# Designing an antibody Fv against an SbtR-like regulator

The target is a transcriptional regulator SbtR-like C-terminal domain-containing protein, and the sequence used here may be one domain of it. The site spans helices and a neighbouring loop, mixing hydrophobic side chains with charged and polar ones.

Target sequence: MAEPAEPAVVRLRAALRTFAEIQYDSARHHGGELAALLHSGEHVDRARQRLREFVENLIAEAAQDGDLRDDVAAGELAGYCLHALTAAGTVDSHDAVHRLVAVTLAGLGTPAPPP

Starting antibody Fv: VH: EVQLVESGGGLVQPGGSLRLSCSASGFILSEHEMHWVRQVPGKGLVWISFTNNDGGYTAYADSVRGRFIISRDNAKNTLYLEMNNLRGEDTAVYYCARILDDTDDWGQGTLVTVSS VL: DIQLTQSPDSLAVSLGERATINCKSSQSENELLNYLTDRNWYQQRPGQPPRLLIHWANKRASGVPDRFSGSGFGTDFTLTITSLQAEDVAIYYCQQEYLPLLTFGQGTKLEIK

A model of the two together, with the target as the first chain:
């Protein structure tokens, strides 16, 4: 049998970290991996949509597991995360990238708003 | 009746330059990403270069980066590949291609031979 | 750079039988990157340009017969041709798209036994 999958929230953190590191590296190498996502094109647009869908699905799964908030639509949170993490291109260290990921993920963790 | 027609291939000495053209018909070039792919006769396919719809983003295989320049003239419905400092290993048939989700369009190819 | 390795390099299969071609990518296993990478298969008959057969690992391209199928999602993916026919004699390439990069495998020559 295949190994059990890691919890969705763990997989989400890894994905957000991967995306943020790509943003960081792209800023330093002009035309790096996924830099095309900032431009127009049919496969570029599809890749952008797949990225959003992937993150959205993990957020939804993690919320269903009780690990993330469920009071904001997963699609809105996915858009928030990906937009926020483009800031990783403007920081000057991998430690700063990791802090941005931690802050971004922390915003997803408070499920029970007051009535 | 989509057609892609490559031209500009030929015999050139090492260190020389050529410019390939790819004329598109049956579709609007400015709506599509485009690629160049080459194939040494009797060998496999090797991707060369990419340009997005408006030319604002381009990418190259490591083997040609700095020597080849992809460009497009959307008003003329034409894709270009400027090849500089050519080497023997650049000898190949060069295809332009439009790759869609469930179909693709390729030209017939144009042969570039780099020989002393 | 990413490399795709096909196996076998060539095979001969009797008419009506099944052919299987495997592709392995050198891309690191990464869940996000796997999701963003298209895995495709191309057919090239002698003297012709390539033709898309399978995209997104398991979806047939327009006009491709049912006997062609693809499977796999990670770094290993497979093309299967059932009920092999004479017109299937060609070279088959796996290919991946990790925007904007396209990478082709070395090709597999399929012949009738």
């Amino acid at each position: 049998m295949a190994e059990p999958a890691e919890p969705a929230v763990v997989r989400l953190r890894a994905a957000l970290r991967t995306f943020a590191e790509i943003q960081y590296d792209s800023a330093r190498h002009h035309g790096g991996e996924l830099a095309a996502l900032l431009h127009s094109g049919e496969h570029v647009d599809r890749a952008r949509q797949r990225l959003r869908e992937f993150v959205e699905n993990l957020i939804a799964e993690a919320a269903q597991d009780g690990d993330l908030r469920d009071d904001v639509a997963a699609g809105e949170l996915a858009g928030y995360c990906l937009h926020a993490l483009t800031a990783a291109g403007t920081v000057d260290s991998h430690d700063a990238v990791h802090r941005l990921v931690a802050v971004t993920l922390a915003g997803l963790g408070t499920p029970a708003p007051p009535p | 009746e989509v057609q892609l027609v490559e031209s500009g291939g030929g015999l050139v000495q090492p260190g020389g330059s050529l410019r390939l053209s790819c004329s598109a018909s049956g579709f609007i070039l400015s709506e599509h990403e485009m690629h160049w792919v080459r194939q040494v006769p009797g060998k496999g396919l090797v991707w060369i270069s990419f340009t997005n719809n408006d030319g604002g983003y381009t990418a190259y295989a490591d083997s040609v980066r700095g020597r080849f320049i992809i460009s497009r003239d959307n008003a003329k419905n034409t894709l270009y590949l400027e090849m500089n400092n050519l080497r023997g290993e650049d000898t190949a048939v060069y295809y332009c291609a439009r790759i869609l989700d469930d179909t693709d369009d390729w030209g017939q190819g144009t042969l570039v031979t780099v020989s002393s | 750079d990413i490399q795709l390795t096909q196996s076998p390099d060539s095979l001969a299969v009797s008419l009506g039988e099944r052919a299987t071609i495997n592709c392995k990518s050198s891309q690191s296993e990464n869940e996000l990157l796997n999701y963003l990478t298209d895995r495709n298969w191309y057919q090239q008959r002698p003297g012709q340009p390539p033709r898309l057969l399978i995209h997104w690992a398991n979806k047939r391209a327009s006009g491709v017969p049912d006997r062609f199928s693809g499977s796999g999602f990670g770094t290993d993916f497979t093309l299967t041709i059932t009920s092999l026919q004479a017109e299937d004699v060609a070279i088959y390439y796996c290919q991946q798209e990790y925007l904007p990069l396209l990478t082709f495998g070395q090709g597999t020559k399929l012949e009738i036994k």

All structures and outcomes described here come from a model's predictions, not from experiments. Binder residues carry the label VH or VL, and numbering runs sequentially along each chain instead of following an antibody scheme. Each design mutates the current lead, which at first is the starting Fv.

## 1. VH D101->S

What happens when VH D101->S puts a small, neutral side chain in CDR-H3?

Prediction: Computed binding stays about level, and the current lead is kept. The aspartate packs against target R46 and forms a salt bridge with it, whereas serine only grazes it. New contacts may compensate: VH F50 and VL P100 meet target H43, and the VH E33 backbone hydrogen-bonds to target E42.

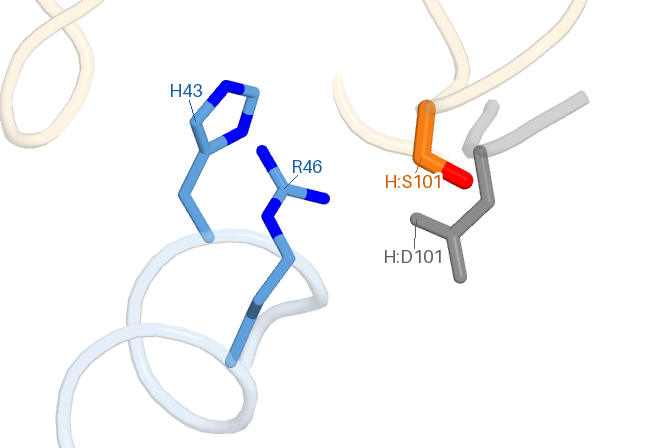
VH D101->S beside target H43 and R46, with the old side chain gray, the new one orange and target residues blue. These views use one predicted model apiece and draw its polar contacts as dashes; the discussion ignores those that don't recur across predictions.

## 2. VL L32->F

How does VL L32->F, an aromatic replacement in CDR-L1, fare?

Prediction: It is a predicted loss, so leucine stays. Leucine sits among target A15, T18, F19, L51 and F54, a largely hydrophobic helical patch. Phenylalanine keeps these neighbours and reaches target I22, but VL Y35 stops packing against target R50. The larger ring may unsettle the surrounding loop.

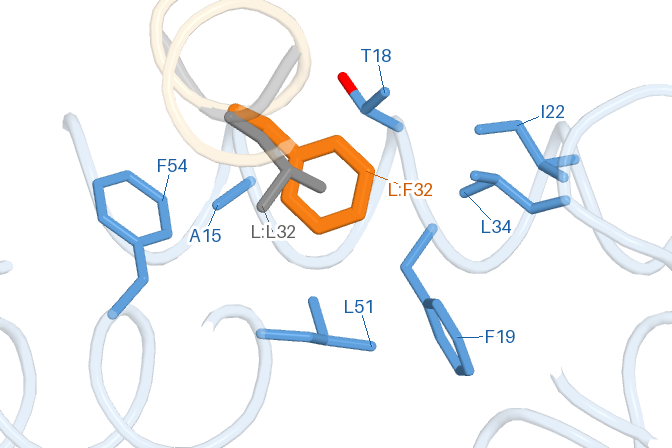
VL L32->F among target A15, T18, F19, I22, L51 and F54.

## 3. VH E33->P

What does VH E33->P do in CDR-H1?

Prediction: Computed binding goes down, and the mutation is dropped. Glutamate lies against target G41, E42 and H43, hydrogen-bonding to the backbone of the latter two and to the histidine side chain. Proline, which lacks a polar side chain and a backbone NH, holds no lasting contact. Hydrogen bonds from VH H32 to target E42 and VH N52 to target S40 also vanish, suggesting a wider loosening.

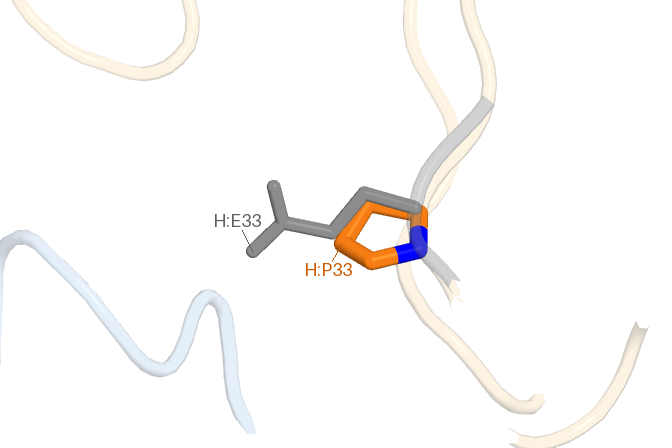
VH E33->P, with the earlier binder overlaid on the new pose and no target residue near enough to draw.

## 4. VH I99->V

Does trimming one carbon from CDR-H3 with VH I99->V matter?

Prediction: The predicted effect is neutral, and isoleucine remains. Isoleucine only brushes target H43, while valine rests against it and hydrogen-bonds to it through its backbone. The contacts do not explain why this closer approach brings no benefit.

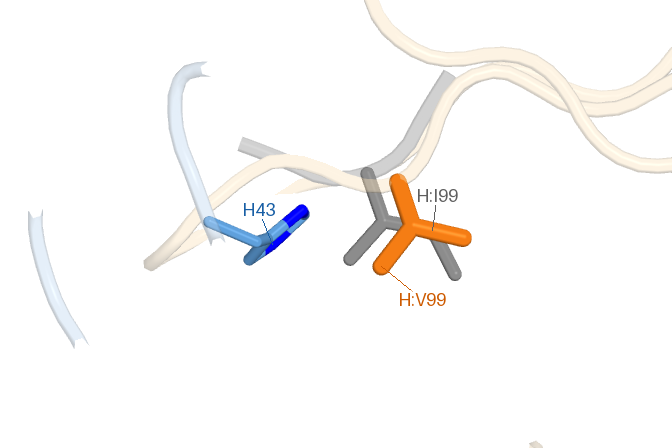
VH I99->V next to target H43.

## 5. VL Y35->D

What follows when VL Y35->D exchanges a CDR-L1 ring for an acid?

Prediction: The design is predicted to bind far more weakly and is set aside. Tyrosine lies against target R50 and F54. Aspartate could in principle pair with the arginine, yet it finds no stable partner. Packing between VL L32 and target L51 is lost too, as is that between VL E97 and target H43. This spot probably needs the ring's reach and broad surface.

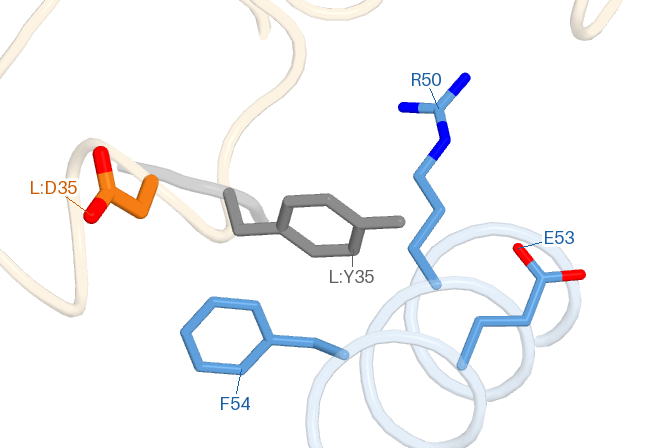
VL Y35->D near target R50, E53 and F54.

## 6. VH D101->E

What comes of lengthening the CDR-H3 acid with VH D101->E?

Prediction: Computed binding hardly moves, so the current lead stands. Glutamate still leans on target R46 but lacks aspartate's salt bridge, while VL N30 gains packing against target T18. Together with the serine result, this suggests that the bridge is dispensable.

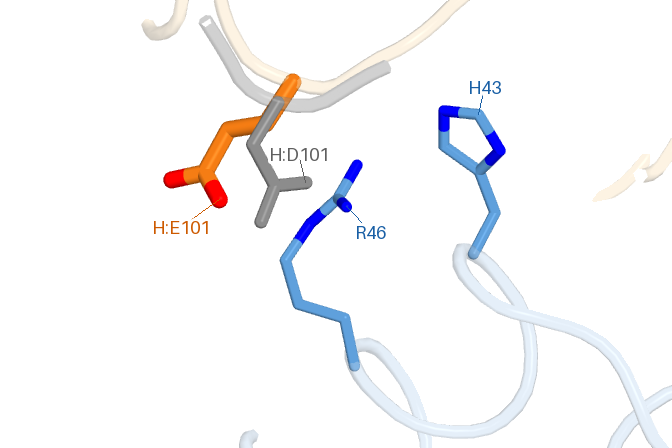
VH D101->E beside target H43 and R46.

## 7. VL L32->P

How does CDR-L1 respond to VL L32->P?

Prediction: A large predicted loss rules this design out. Leucine fits the hydrophobic patch around target F19, L51 and F54, but the proline variant cannot be placed reliably on the target, so its contacts are unknown. Proline may both underfill the patch and distort the loop.

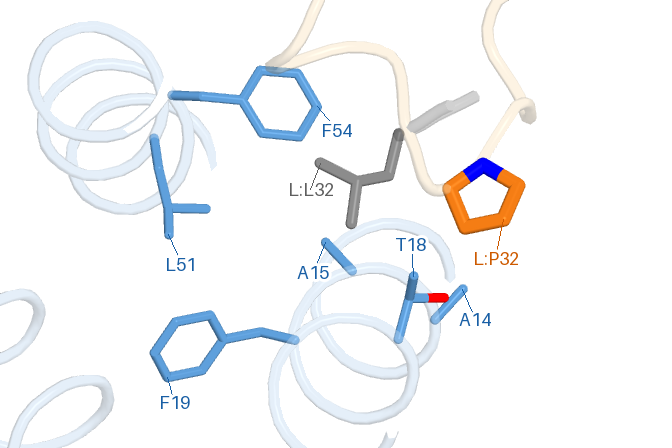
VL L32->P with target A14, A15, T18, F19, L51 and F54.

## 8. VH Y57->L

What is the effect of VH Y57->L, which makes an aromatic CDR-H2 position aliphatic?

Prediction: Predicted binding is much the same, and tyrosine is retained. Tyrosine covers target A35, A36 and H39, whereas leucine meets only A36. The ring's additional contacts seem to contribute little.

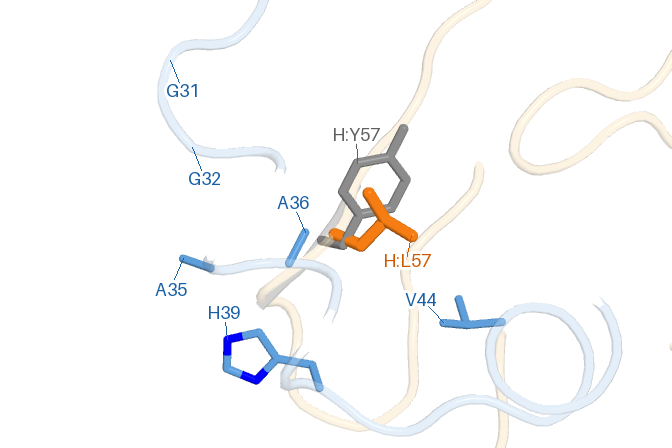
VH Y57->L near target A35, A36 and H39.

## 9. VH E33->D

What happens when VH E33->D shortens the acid in CDR-H1?

Prediction: Computed binding goes up, and this design becomes the current lead. Aspartate preserves the packing against target G41, E42 and H43 and the hydrogen bonds to the target backbone. It gives up the bond to the H43 side chain, but its own backbone now bonds to E42.

Nearby, VH F50 and VH I99 settle against target H43, and VH N53 hydrogen-bonds to target S40. The shorter side chain may let the surfaces fit more closely, outweighing the nearness of its negative charge to target E42.

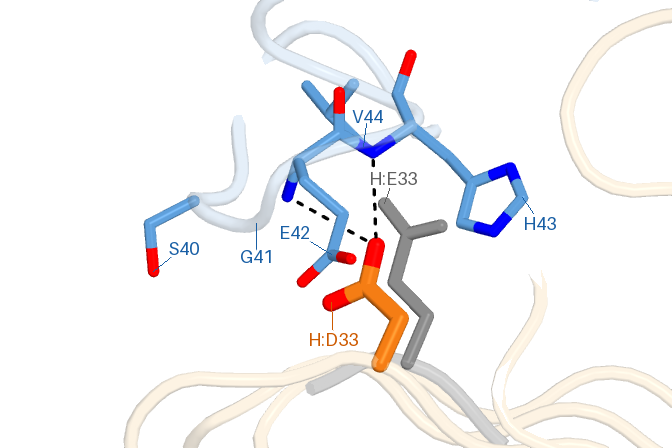
VH E33->D alongside target S40, G41, E42, H43 and V44.

## 10. VL L99->Y

With VH D33 carried forward, what does VL L99->Y do in CDR-L3?

Prediction: The predicted effect is negative, and leucine is kept. Both side chains contact target A36, H43 and V44. However, VH I99 and VL E97 lose their packing against target H43, and VH D101 loses a salt bridge to target R50. The bulkier tyrosine plausibly nudges its neighbours out of position.

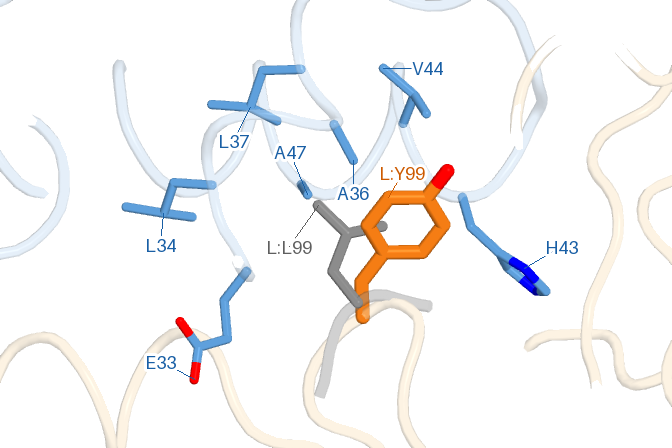
VL L99->Y among target residues including A36, H43 and V44.

## 11. VH D33->Y

How does an aromatic side chain in CDR-H1, introduced by VH D33->Y, compare?

Prediction: This design is predicted to bind more weakly, so aspartate stays. Tyrosine abandons the packing and hydrogen bonds along target G41 to H43 and merely skims target A36, L37, H39 and V44. As with proline, VH H32 and VH N52 lose their hydrogen bonds. The position appears to suit a compact side chain that accepts hydrogen bonds from the target backbone.

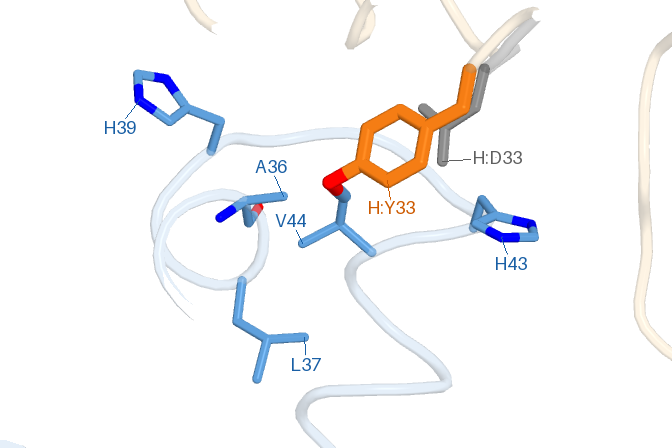
VH D33->Y near target A36, L37, H39, H43 and V44, with the earlier binder overlaid on the new pose.

## 12. VL E31->I

What results when VL E31->I makes a charged CDR-L1 position hydrophobic?

Prediction: Computed binding goes down sharply, and the current lead is unchanged. Glutamate forms a salt bridge with target R11 and rests against target F54. Isoleucine touches both but cannot pair with the charge. The bridge from VL D38 to target R46 also disappears, along with some packing around target H43. The acid probably helps hold CDR-L1 in place.

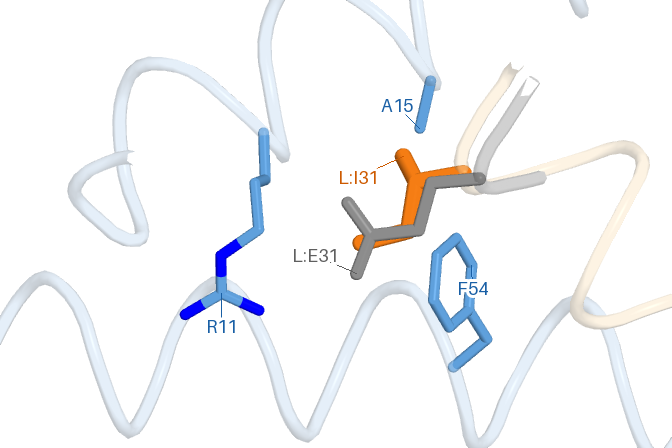
VL E31->I beside target R11, A15 and F54.

## 13. VL L32->I

Does VL L32->I, a swap between isomers in CDR-L1, make a difference?

Prediction: The predicted effect is strongly negative, and the mutation is discarded. Isoleucine retains target A15, T18, L51 and F54 but misses F19. VL N30 and VL L33 lose their contacts with target T18, and VL L36 comes away from target R50. Branching closer to the backbone may shift the loop, even though size and hydrophobicity barely change.

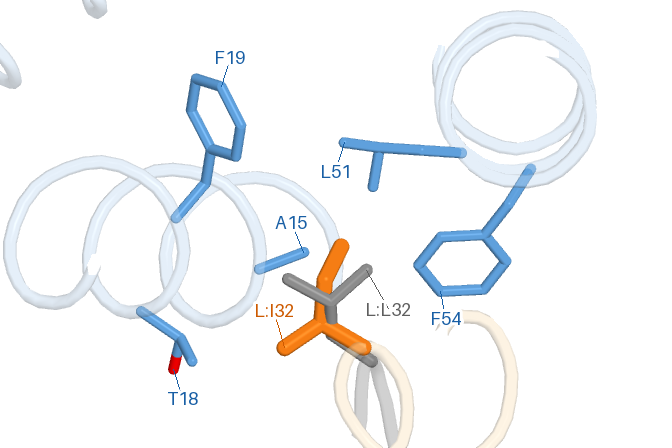
VL L32->I among target A15, T18, F19, L51 and F54.

## 14. VL L32->F

How does VL L32->F fare now that the current lead carries VH D33?

Prediction: Again there is a predicted loss, and leucine remains. Phenylalanine meets the same target residues as leucine, but VL L33 parts from target T18, and VL L36 trades target R50 for A47. New VH hydrogen bonds to target H43 and S40 apparently do not compensate. Taken together, the replacements here point to a preference for leucine's particular shape.

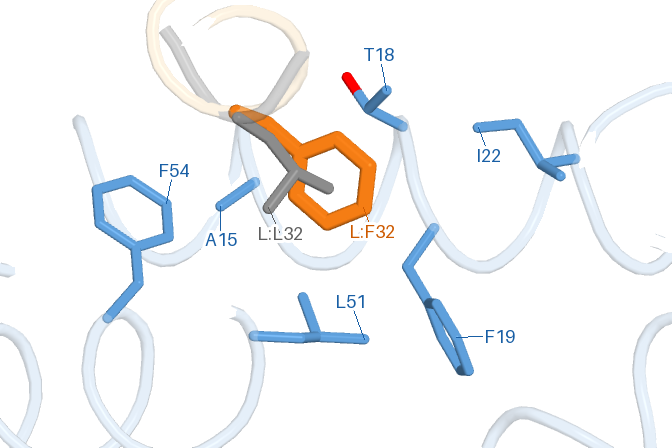
VL L32->F with target A15, T18, F19, I22, L51 and F54.

## 15. VH D101->E

What does VH D101->E do alongside VH D33?

Prediction: Computed binding is essentially unchanged, and the mutation is not adopted. In the current lead, VH D101 forms salt bridges with target R46 and R50. Glutamate keeps the R50 bridge and only packs against R46. Once more, this position seems tolerant of losing a charge pair.

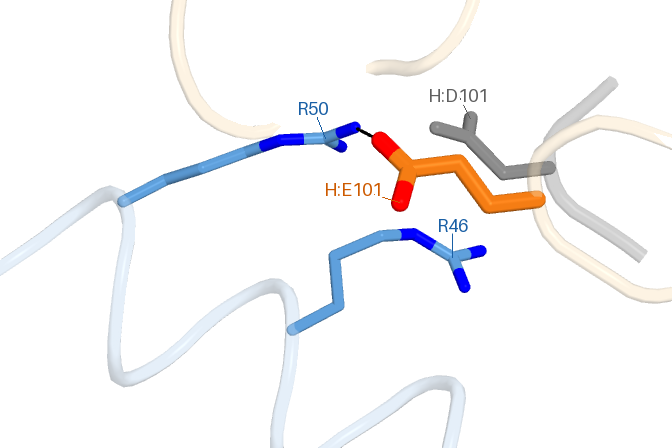
VH D101->E beside target R46 and R50.

## 16. VH L100->F

What happens when VH L100->F places a ring in CDR-H3?

Prediction: The design is predicted to bind more tightly and becomes the current lead. Leucine scarcely reaches target E42, whereas phenylalanine lies against target E42, H43 and R46. Its flat ring probably covers surface that leucine leaves unused, and such rings pack well with histidine and arginine.

VH I99 loses its packing against target H43, but VH D33 gains a hydrogen bond to that residue. VH N53 also meets target G41, and VH D54 bonds to target S40.

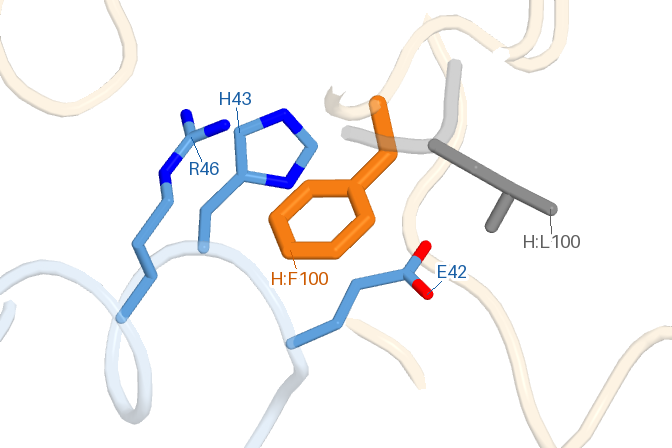
VH L100->F next to target E42, H43 and R46.

## The resulting design

The best design overall is VH E33->D/L100->F, with VL unchanged. It shows a large predicted gain over the starting Fv, and its interface is modelled with confidence.

Final sequence: VH: EVQLVESGGGLVQPGGSLRLSCSASGFILSEHDMHWVRQVPGKGLVWISFTNNDGGYTAYADSVRGRFIISRDNAKNTLYLEMNNLRGEDTAVYYCARIFDDTDDWGQGTLVTVSS VL: DIQLTQSPDSLAVSLGERATINCKSSQSENELLNYLTDRNWYQQRPGQPPRLLIHWANKRASGVPDRFSGSGFGTDFTLTITSLQAEDVAIYYCQQEYLPLLTFGQGTKLEIK

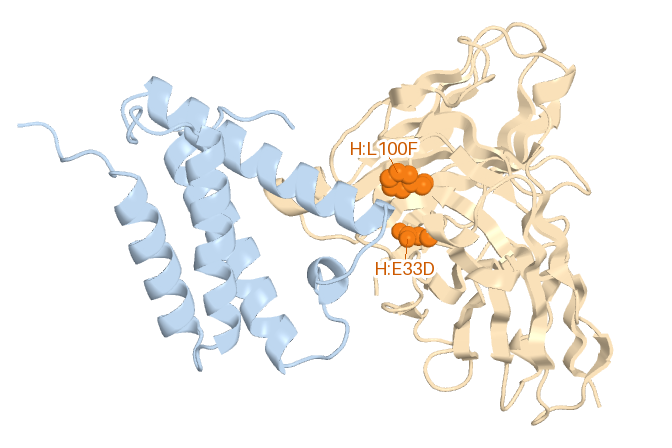
The whole final complex, with the target pale blue, the binder pale orange and the side chains of VH E33->D/L100->F as orange spheres.

## What this target wants from a binder

Along target S40 to H43, the predictions favor a short hydrogen-bond acceptor at VH 33, with aspartate ahead of glutamate, supported by polar neighbours in CDR-H1 and CDR-H2. They also favor phenylalanine at VH 100, against target E42, H43 and R46.

On the helices, they favor the existing CDR-L1: glutamate at VL 31 for target R11, leucine at VL 32 for the hydrophobic patch, and tyrosine at VL 35 across target R50 and F54. VL D38 and VL E97 pair with target arginines in the model, although neither is tested by mutation. VH 57, 99 and 101 tolerate the replacements tried.

The predictions argue against proline or tyrosine at VH 33, tyrosine in place of leucine at VL 99, isoleucine at VL 31 and aspartate at VL 35. At VL 32 they disfavor proline, isoleucine and phenylalanine alike, which suggests that a hydrophobic side chain must also match the shape of the patch.